Biochemist: The target is large ribosomal subunit protein bL9: MNVILLDKIANLGSLGDQVSVKSGYARNFLFPQGKAVPATKSNVDLFEQRRAEYEAKLADQLAAAQARAEKVNALDAVTIASKAGDEGKLFGSIGTRDIADAVTAAGVEVKKSEVLMPHGTLREVGEFDIELHLHADVFANITLKVVPAE

The starting design is a 68-residue minibinder: GWYLDAREIIRRVLEEAKPEDDLTDLVSEIIDRVYDAGIMAILSKEDGAELFNLAYYMVNKYLKKRDQ

Co-folded model of the target and the binder:
Amino acid sequence: MNVILLDKIANLGSLGDQVSVKSGYARNFLFPQGKAVPATKSNVDLFEQRRAEYEAKLADQLAAAQARAEKVNALDAVTIASKAGDEGKLFGSIGTRDIADAVTAAGVEVKKSEVLMPHGTLREVGEFDIELHLHADVFANITLKVVPAE
Amino acid sequence: GWYLDAREIIRRVLEEAKPEDDLTDLVSEIIDRVYDAGIMAILSKEDGAELFNLAYYMVNKYLKKRDQ
């Protein structure tokens, strides 16, 4: 199906591009996330009326994400204390929500959706490098220290 | 949880990827499998955004390595 992009999506297109995608991808992902709308005549006309507004919003979002990334990258290591058993294994695990809450508490607001854990949740004490995806083109990193709670 | 299960689905899709598969092919397959597995449909906007960010990251990292 044909859609109009309302955001930049790497390897797919830029704001205002009309692209052909599979219906499942559009209905289950692009539309619910506000990343595209169906490329109907009505939606094309509405988008062109508001193109400058969309461009301004994306520029503001990029600038805000860059500012947050600078603050995140300047953070000292962020610490989470968690119950651990013998040999440093956690009784539970540390996921994206736990990390987002810890970074927010350290002074930079971060949502759990912005935290990347491609290798899975953390189940042991130690130091971990965590990447944040703050915007399509903006990434940041933190050092996370997981320490035993006593 | 759903995050680890989704991550495993993404990893398998990338293992099975063909050289001609692009971003749309790979992401569409991931979404289809996540839905078919009964892993959470995008019920909340935040959970959907989290799935998208993980899938986008892993697929783009794969494509970057493939196309070097």

Where do they meet?

Structural biologist: Binder helix 1 lies against target T96 and the loop from M117 to G120. Helix 2 meets the target around K22, Y25 and N28, while helix 3 spans both areas, reaching target N11, F29, K112 and P118. All structures and outcomes here are computed predictions, untested by experiment.

Biochemist: Binder Y3 rests on target T96 and M117, hydrogen-bonding to the latter's backbone, and binder E46 touches target K112. What does Y3W + E46K do?

Structural biologist: Predicted affinity falls, and the binder has no reliable placement. Tryptophan may be too bulky, or lysine may repel K112, but the pair doesn't separate these effects.

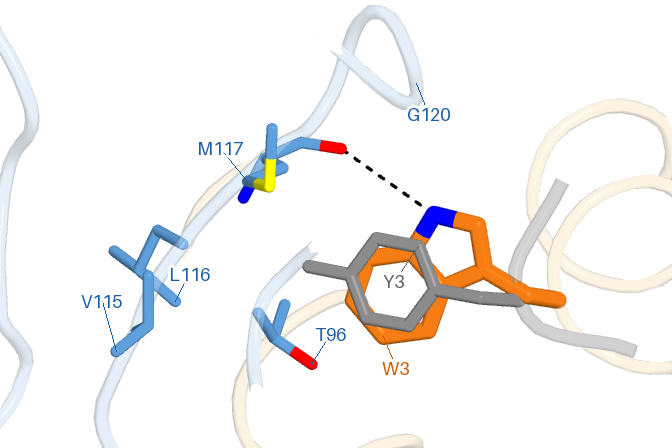
Y3W near target T96 and M117, with the old side chain gray, the new one orange and target residues blue. Here and below, any dashes link polar atoms that lie close in one sampled model; the description keeps to bonds found in a majority of the models.

Biochemist: What about M58N, where the methionine lies against target P118?

Structural biologist: That is expected to hurt. The binding geometry becomes uncertain, but a short, polar amide is probably a poor cover for proline's nonpolar ring.

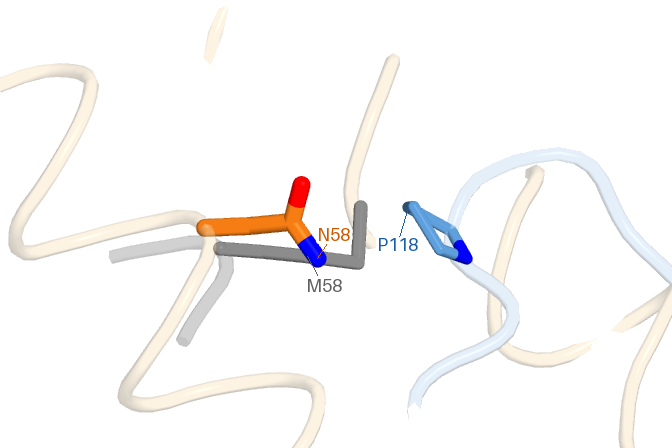
M58N beside target P118.

Biochemist: Binder N53 hydrogen-bonds to the backbone of target S113. How does N53H fare?

Structural biologist: It is computed to be unfavorable, with no dependable picture of the complex. Histidine can form hydrogen bonds too, but its ring may not match the reach and angle of the amide.

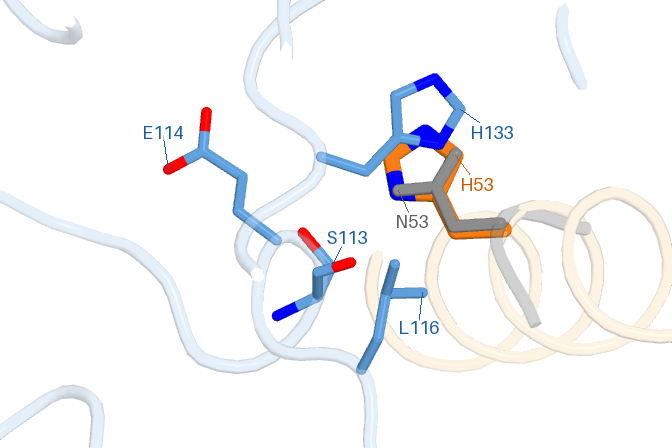
N53H near target S113, E114 and H133.

Biochemist: Binder F52 sits against target F29. What happens with F52V?

Structural biologist: Predicted affinity drops. The new contacts can't be trusted, though valine presumably is too short to replace a contact between two aromatic rings.

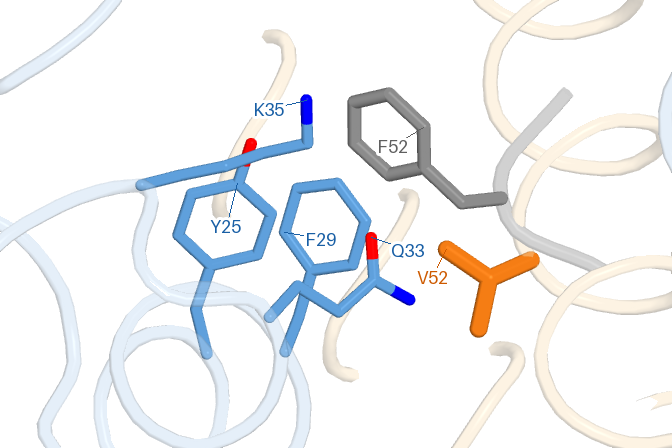
F52V near target F29, Q33 and K35.

Biochemist: And F52L, at that same contact with target F29?

Structural biologist: This is also expected to hurt, and the placement is again unclear. Both replacements are hydrophobic, which suggests that the ring's size or flat shape matters.

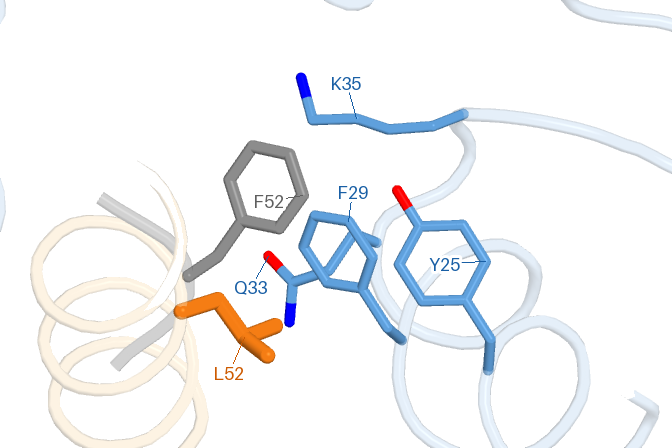
F52L near target Y25, F29 and K35.

Biochemist: Binder I42 is in a loop, with no consistent target contact. What does I42W do?

Structural biologist: Predicted affinity is about level, so the start remains the best design so far. Tryptophan finds no lasting partner either, which may be why. Elsewhere, binder Y35 meets target N28, while binder R7 loses its hydrogen bond to the backbone of target P118.

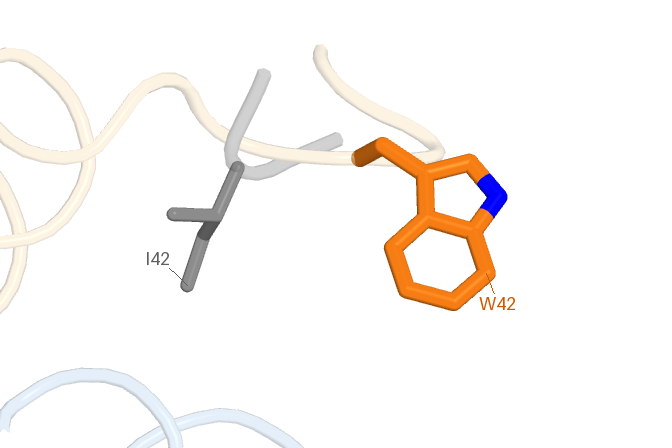
I42W, with the old binder laid onto the new pose and no target residue close enough to draw.

Biochemist: Binder Y56 touches target A10 and H133 and hydrogen-bonds to the A10 backbone. What about Y56Q?

Structural biologist: Predicted affinity rises sharply, making this the best design so far. Glutamine hydrogen-bonds to target Y25, while binder L51 gains contact with target F29 and binder F52 with target K35. The slimmer polar side chain may let helix 3 settle more snugly.

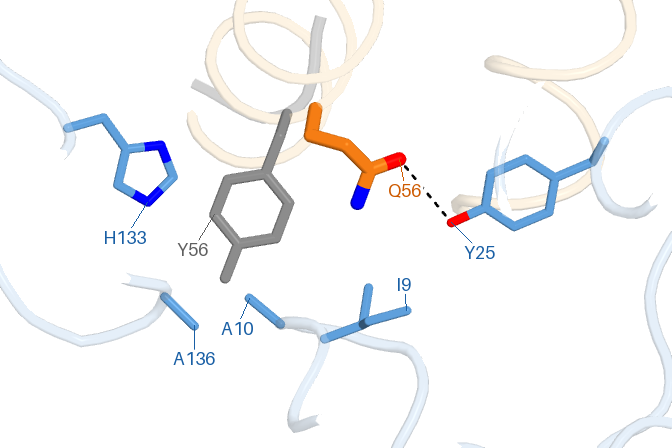
Y56Q among target A10, Y25 and H133.

Biochemist: With Y56Q carried forward, what does N53I + M58L do? The old residues bond to the target's S113 backbone and touch its P118, respectively.

Structural biologist: The pair is computed to be strongly unfavorable, and no credible arrangement emerges. Isoleucine's side chain cannot hydrogen-bond, and branched leucine may fit the proline less well, but neither can be blamed alone.

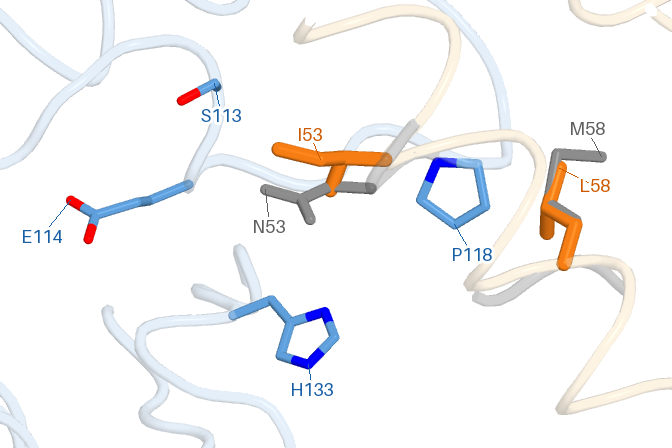
N53I + M58L near target S113, P118 and H133.

Biochemist: Suppose N53R alone replaces that partner of target S113?

Structural biologist: Predicted affinity falls. Arginine instead lies against target E114 and hydrogen-bonds to the backbone of target H133. Taken with the other swaps here, this suggests that asparagine's short link to S113 suits the site particularly well.

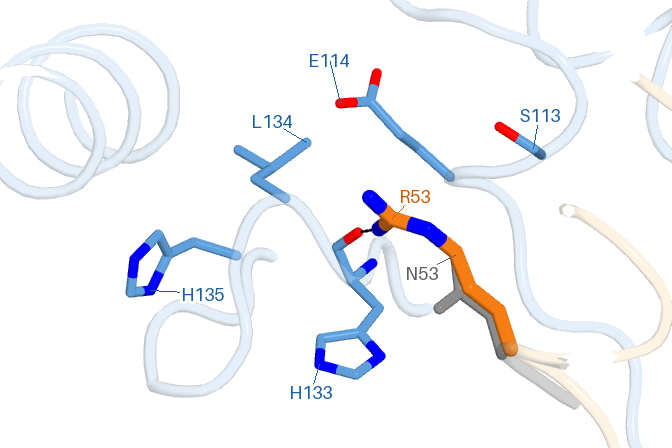
N53R near target S113, E114 and H133.

Biochemist: Binder Q56 now hydrogen-bonds to target Y25. How does Q56V compare?

Structural biologist: It is expected to hurt. Valine makes no persistent target contact, and binder T24 also loses touch with Y25. Being smaller than tyrosine is apparently not enough, and glutamine's reach and polar tip probably matter.

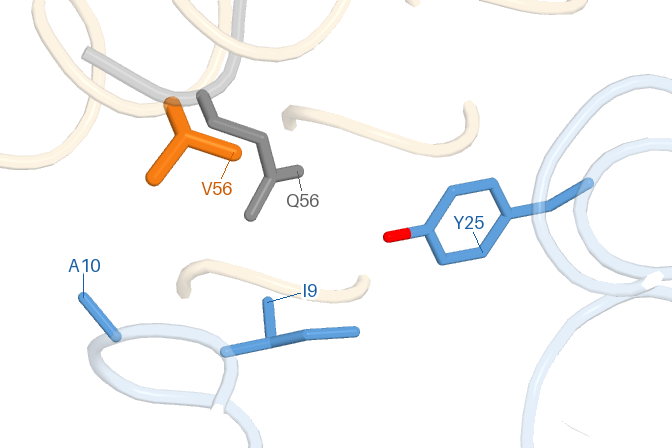
Q56V near target I9, A10 and Y25.

Biochemist: Q56M + N60L changes that same glutamine along with binder N60, which touches target A10 and hydrogen-bonds to target N11. What follows?

Structural biologist: A steep fall in predicted affinity, with the binder's position unresolved. Both amides become nonpolar groups of similar size, so lost hydrogen bonding is a plausible cause, though each swap's share is unknown.

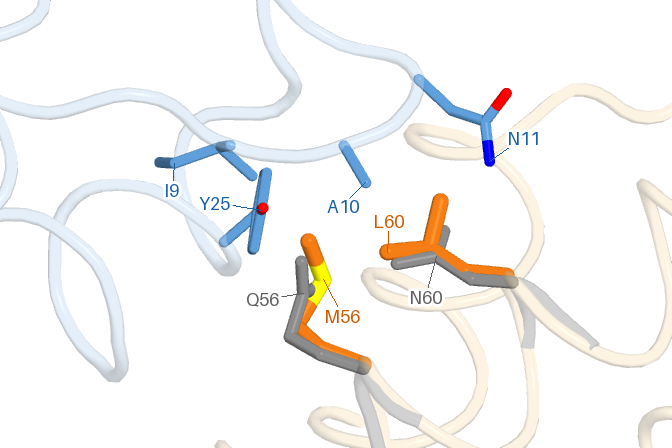
Q56M + N60L near target A10, N11 and Y25, with the variant laid onto the earlier design's pose.

Biochemist: On helix 2, binder L23 touches target N11 and L12, and binder T24 touches target V21 and Y25. What about L23R + T24E?

Structural biologist: Together they are expected to hurt badly. There is no trustworthy complex to inspect, but longer, charged side chains may be hard to accommodate against this partly nonpolar surface.

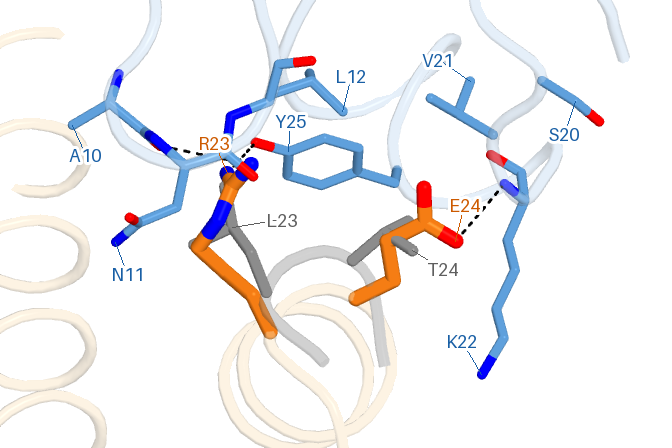
L23R + T24E near target N11, L12, V21 and Y25.

Biochemist: Back at binder Y3, which contacts target T96 and M117, what does Y3L do?

Structural biologist: Predicted affinity declines. Leucine only grazes T96, the hydrogen bond to M117 is gone, and binder Y57 loses contact with target P118. Tyrosine seems to offer a combination of ring and hydroxyl that neither leucine nor tryptophan reproduces.

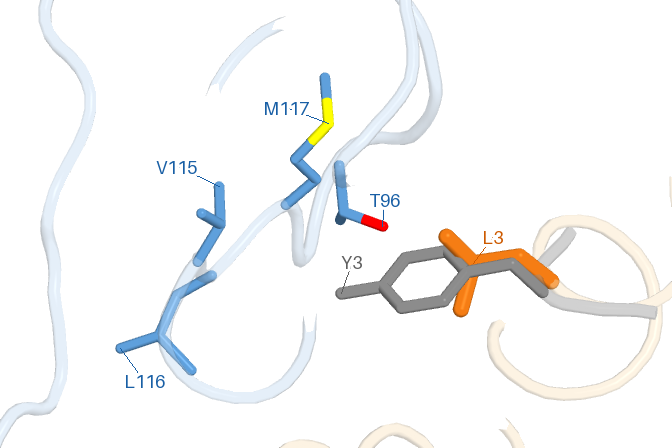
Y3L near target T96, V115 and M117.

Biochemist: Binder I31 lies against target Y25, N28 and F29. What happens with I31G?

Structural biologist: It is computed to be strongly favorable and joins Y56Q in the best design so far. The glycine backbone hydrogen-bonds to N28, and binder S28 now touches target G24 and bonds to the backbones of G24 and Y25. Glycine usually destabilizes a helix, but removing the side chain here probably lets the binder and target helices approach more closely.

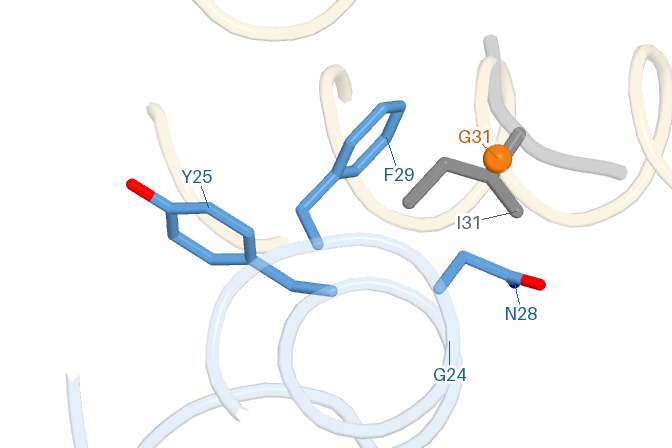
I31G beside target G24, Y25, N28 and F29.

Biochemist: Binder L4 touches target G120 and T121. How does L4R fare?

Structural biologist: Predicted affinity hardly moves, and the swap isn't kept. Arginine ends up near target R123, another positive charge. The contacts don't explain why that is tolerated.

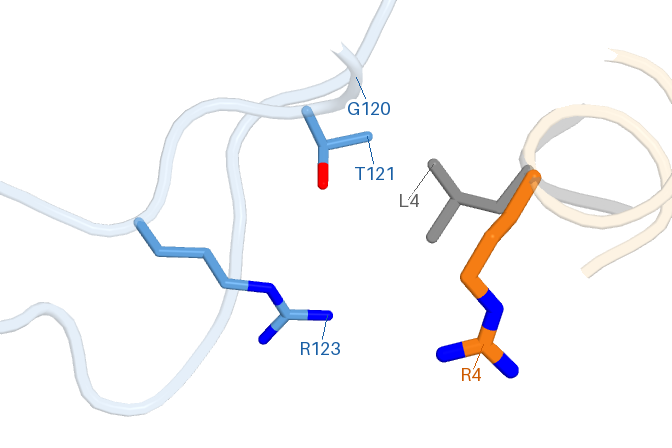
L4R near target G120, T121 and R123.

Biochemist: Binder R7 touches target P118 and H119 and bonds to the P118 backbone, while binder V27 touches target Y25 and F29. What about R7L + V27M?

Structural biologist: The pair is expected to help, so both enter the best design so far. Leucine keeps the P118 contact without the hydrogen bond, and methionine meets both aromatic rings. Binder T24 gains contact with target K22 and binder I30 with target F29, although the backbone of binder K45 loses a bond to target Q33. A better nonpolar fit could account for the gain, through either swap or both.

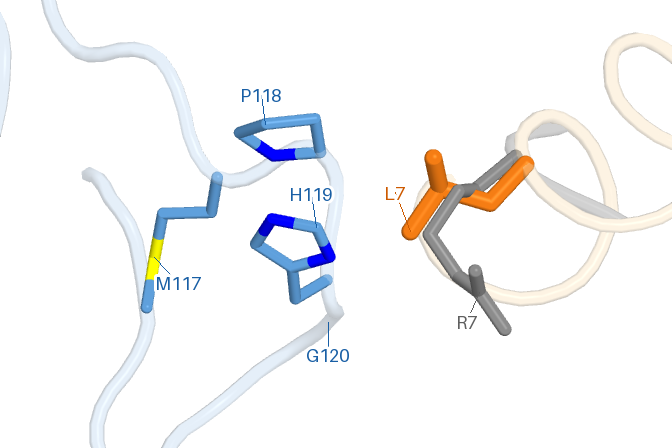
R7L beside target P118, H119 and G120.

Biochemist: Binder S28 touches target K22, G24 and Y25 and bonds to the G24 backbone. Binder D32 forms a salt bridge with target R27 and a hydrogen bond with target N28. What does S28Q + D32S do?

Structural biologist: Predicted affinity falls. Glutamine bonds to the backbones of target S23 and G24, but the new serine loses the salt bridge and only brushes N28. Binder I30 also leaves target F29, and binder G31 loses its bond to N28. The missing charge, the added bulk or both may loosen this patch.

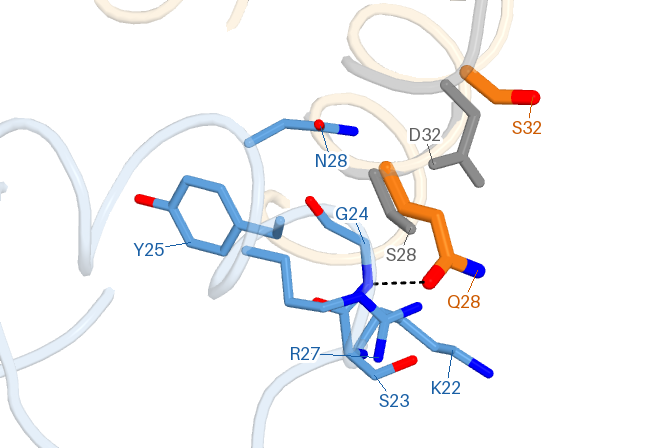
S28Q + D32S near target S23, G24, R27 and N28.

Biochemist: And G31L, where the glycine backbone bonds to target N28?

Structural biologist: That is computed to be highly unfavorable. Leucine touches target N28 and F29, and some contacts form elsewhere, but binder T24 and S28 lose their hydrogen bonds to the backbones of target K22 and G24. Like isoleucine, leucine probably props the helices apart.

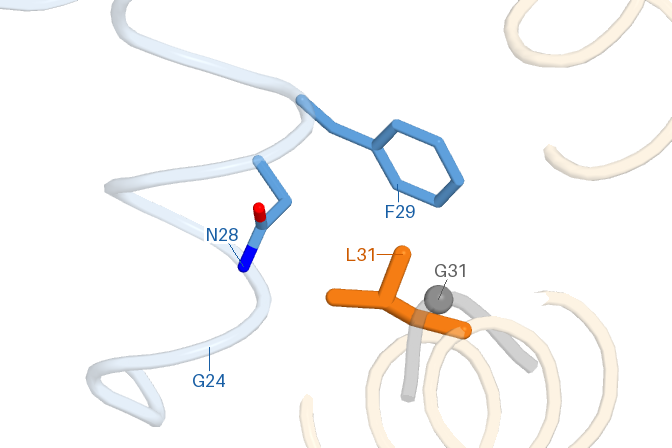
G31L beside target G24, N28 and F29.

Biochemist: Binder E50 sits against target T96, K112 and S113, with a hydrogen bond to T96 and a salt bridge to K112. What about E50D?

Structural biologist: It is expected to hurt. Aspartate keeps the salt bridge and bonds to the S113 backbone, and binder E46 pairs with target R97, but the link to T96 disappears. Glutamate's extra carbon likely lets it reach T96 and K112 at once.

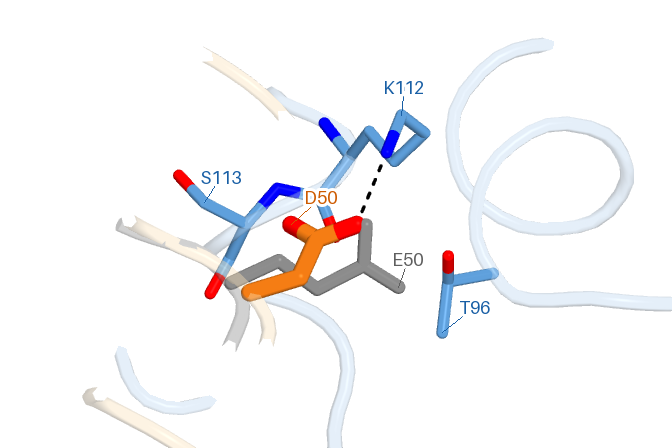
E50D near target T96, K112 and S113.

Biochemist: Which design ranks best overall?

Structural biologist: The one with R7L + V27M + I31G + Y56Q, whose predicted affinity is far above the start's and whose interface is confidently modelled. Its sequence is: GWYLDALEIIRRVLEEAKPEDDLTDLMSEIGDRVYDAGIMAILSKEDGAELFNLAQYMVNKYLKKRDQ

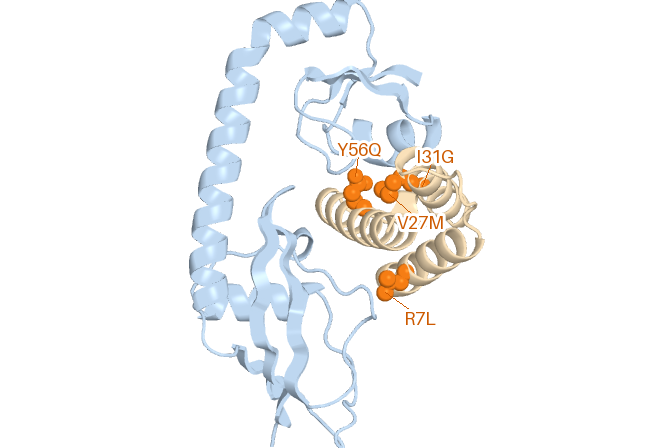
The final complex, with the target pale blue, the binder pale orange and side chains that differ from the start as orange spheres.

Biochemist: So what does this target want from a binder?

Structural biologist: The predictions favor a close approach to the target helix around G24 and N28, with glycine at binder position 31, flanked by small S28 and acidic D32. They also favor nonpolar cover, with binder F52 and M27 on target F29, and binder L7 and M58 on target P118, though L7 and M27 are supported only as a pair.

Polar contacts seem to need the proper reach: binder Y3 to the target's M117 backbone, E50 to its T96 and K112, N53 to its S113 backbone, Q56 to its Y25 and, less certainly, N60 to its N11. Binder positions 4 and 42 tolerate the swaps tried. On the binder, the predictions argue against bulk at 31, losing the ring at 3 or 52, shortening the acid at 50, replacing the amide at 53 or 56, and charging 23 and 24 together.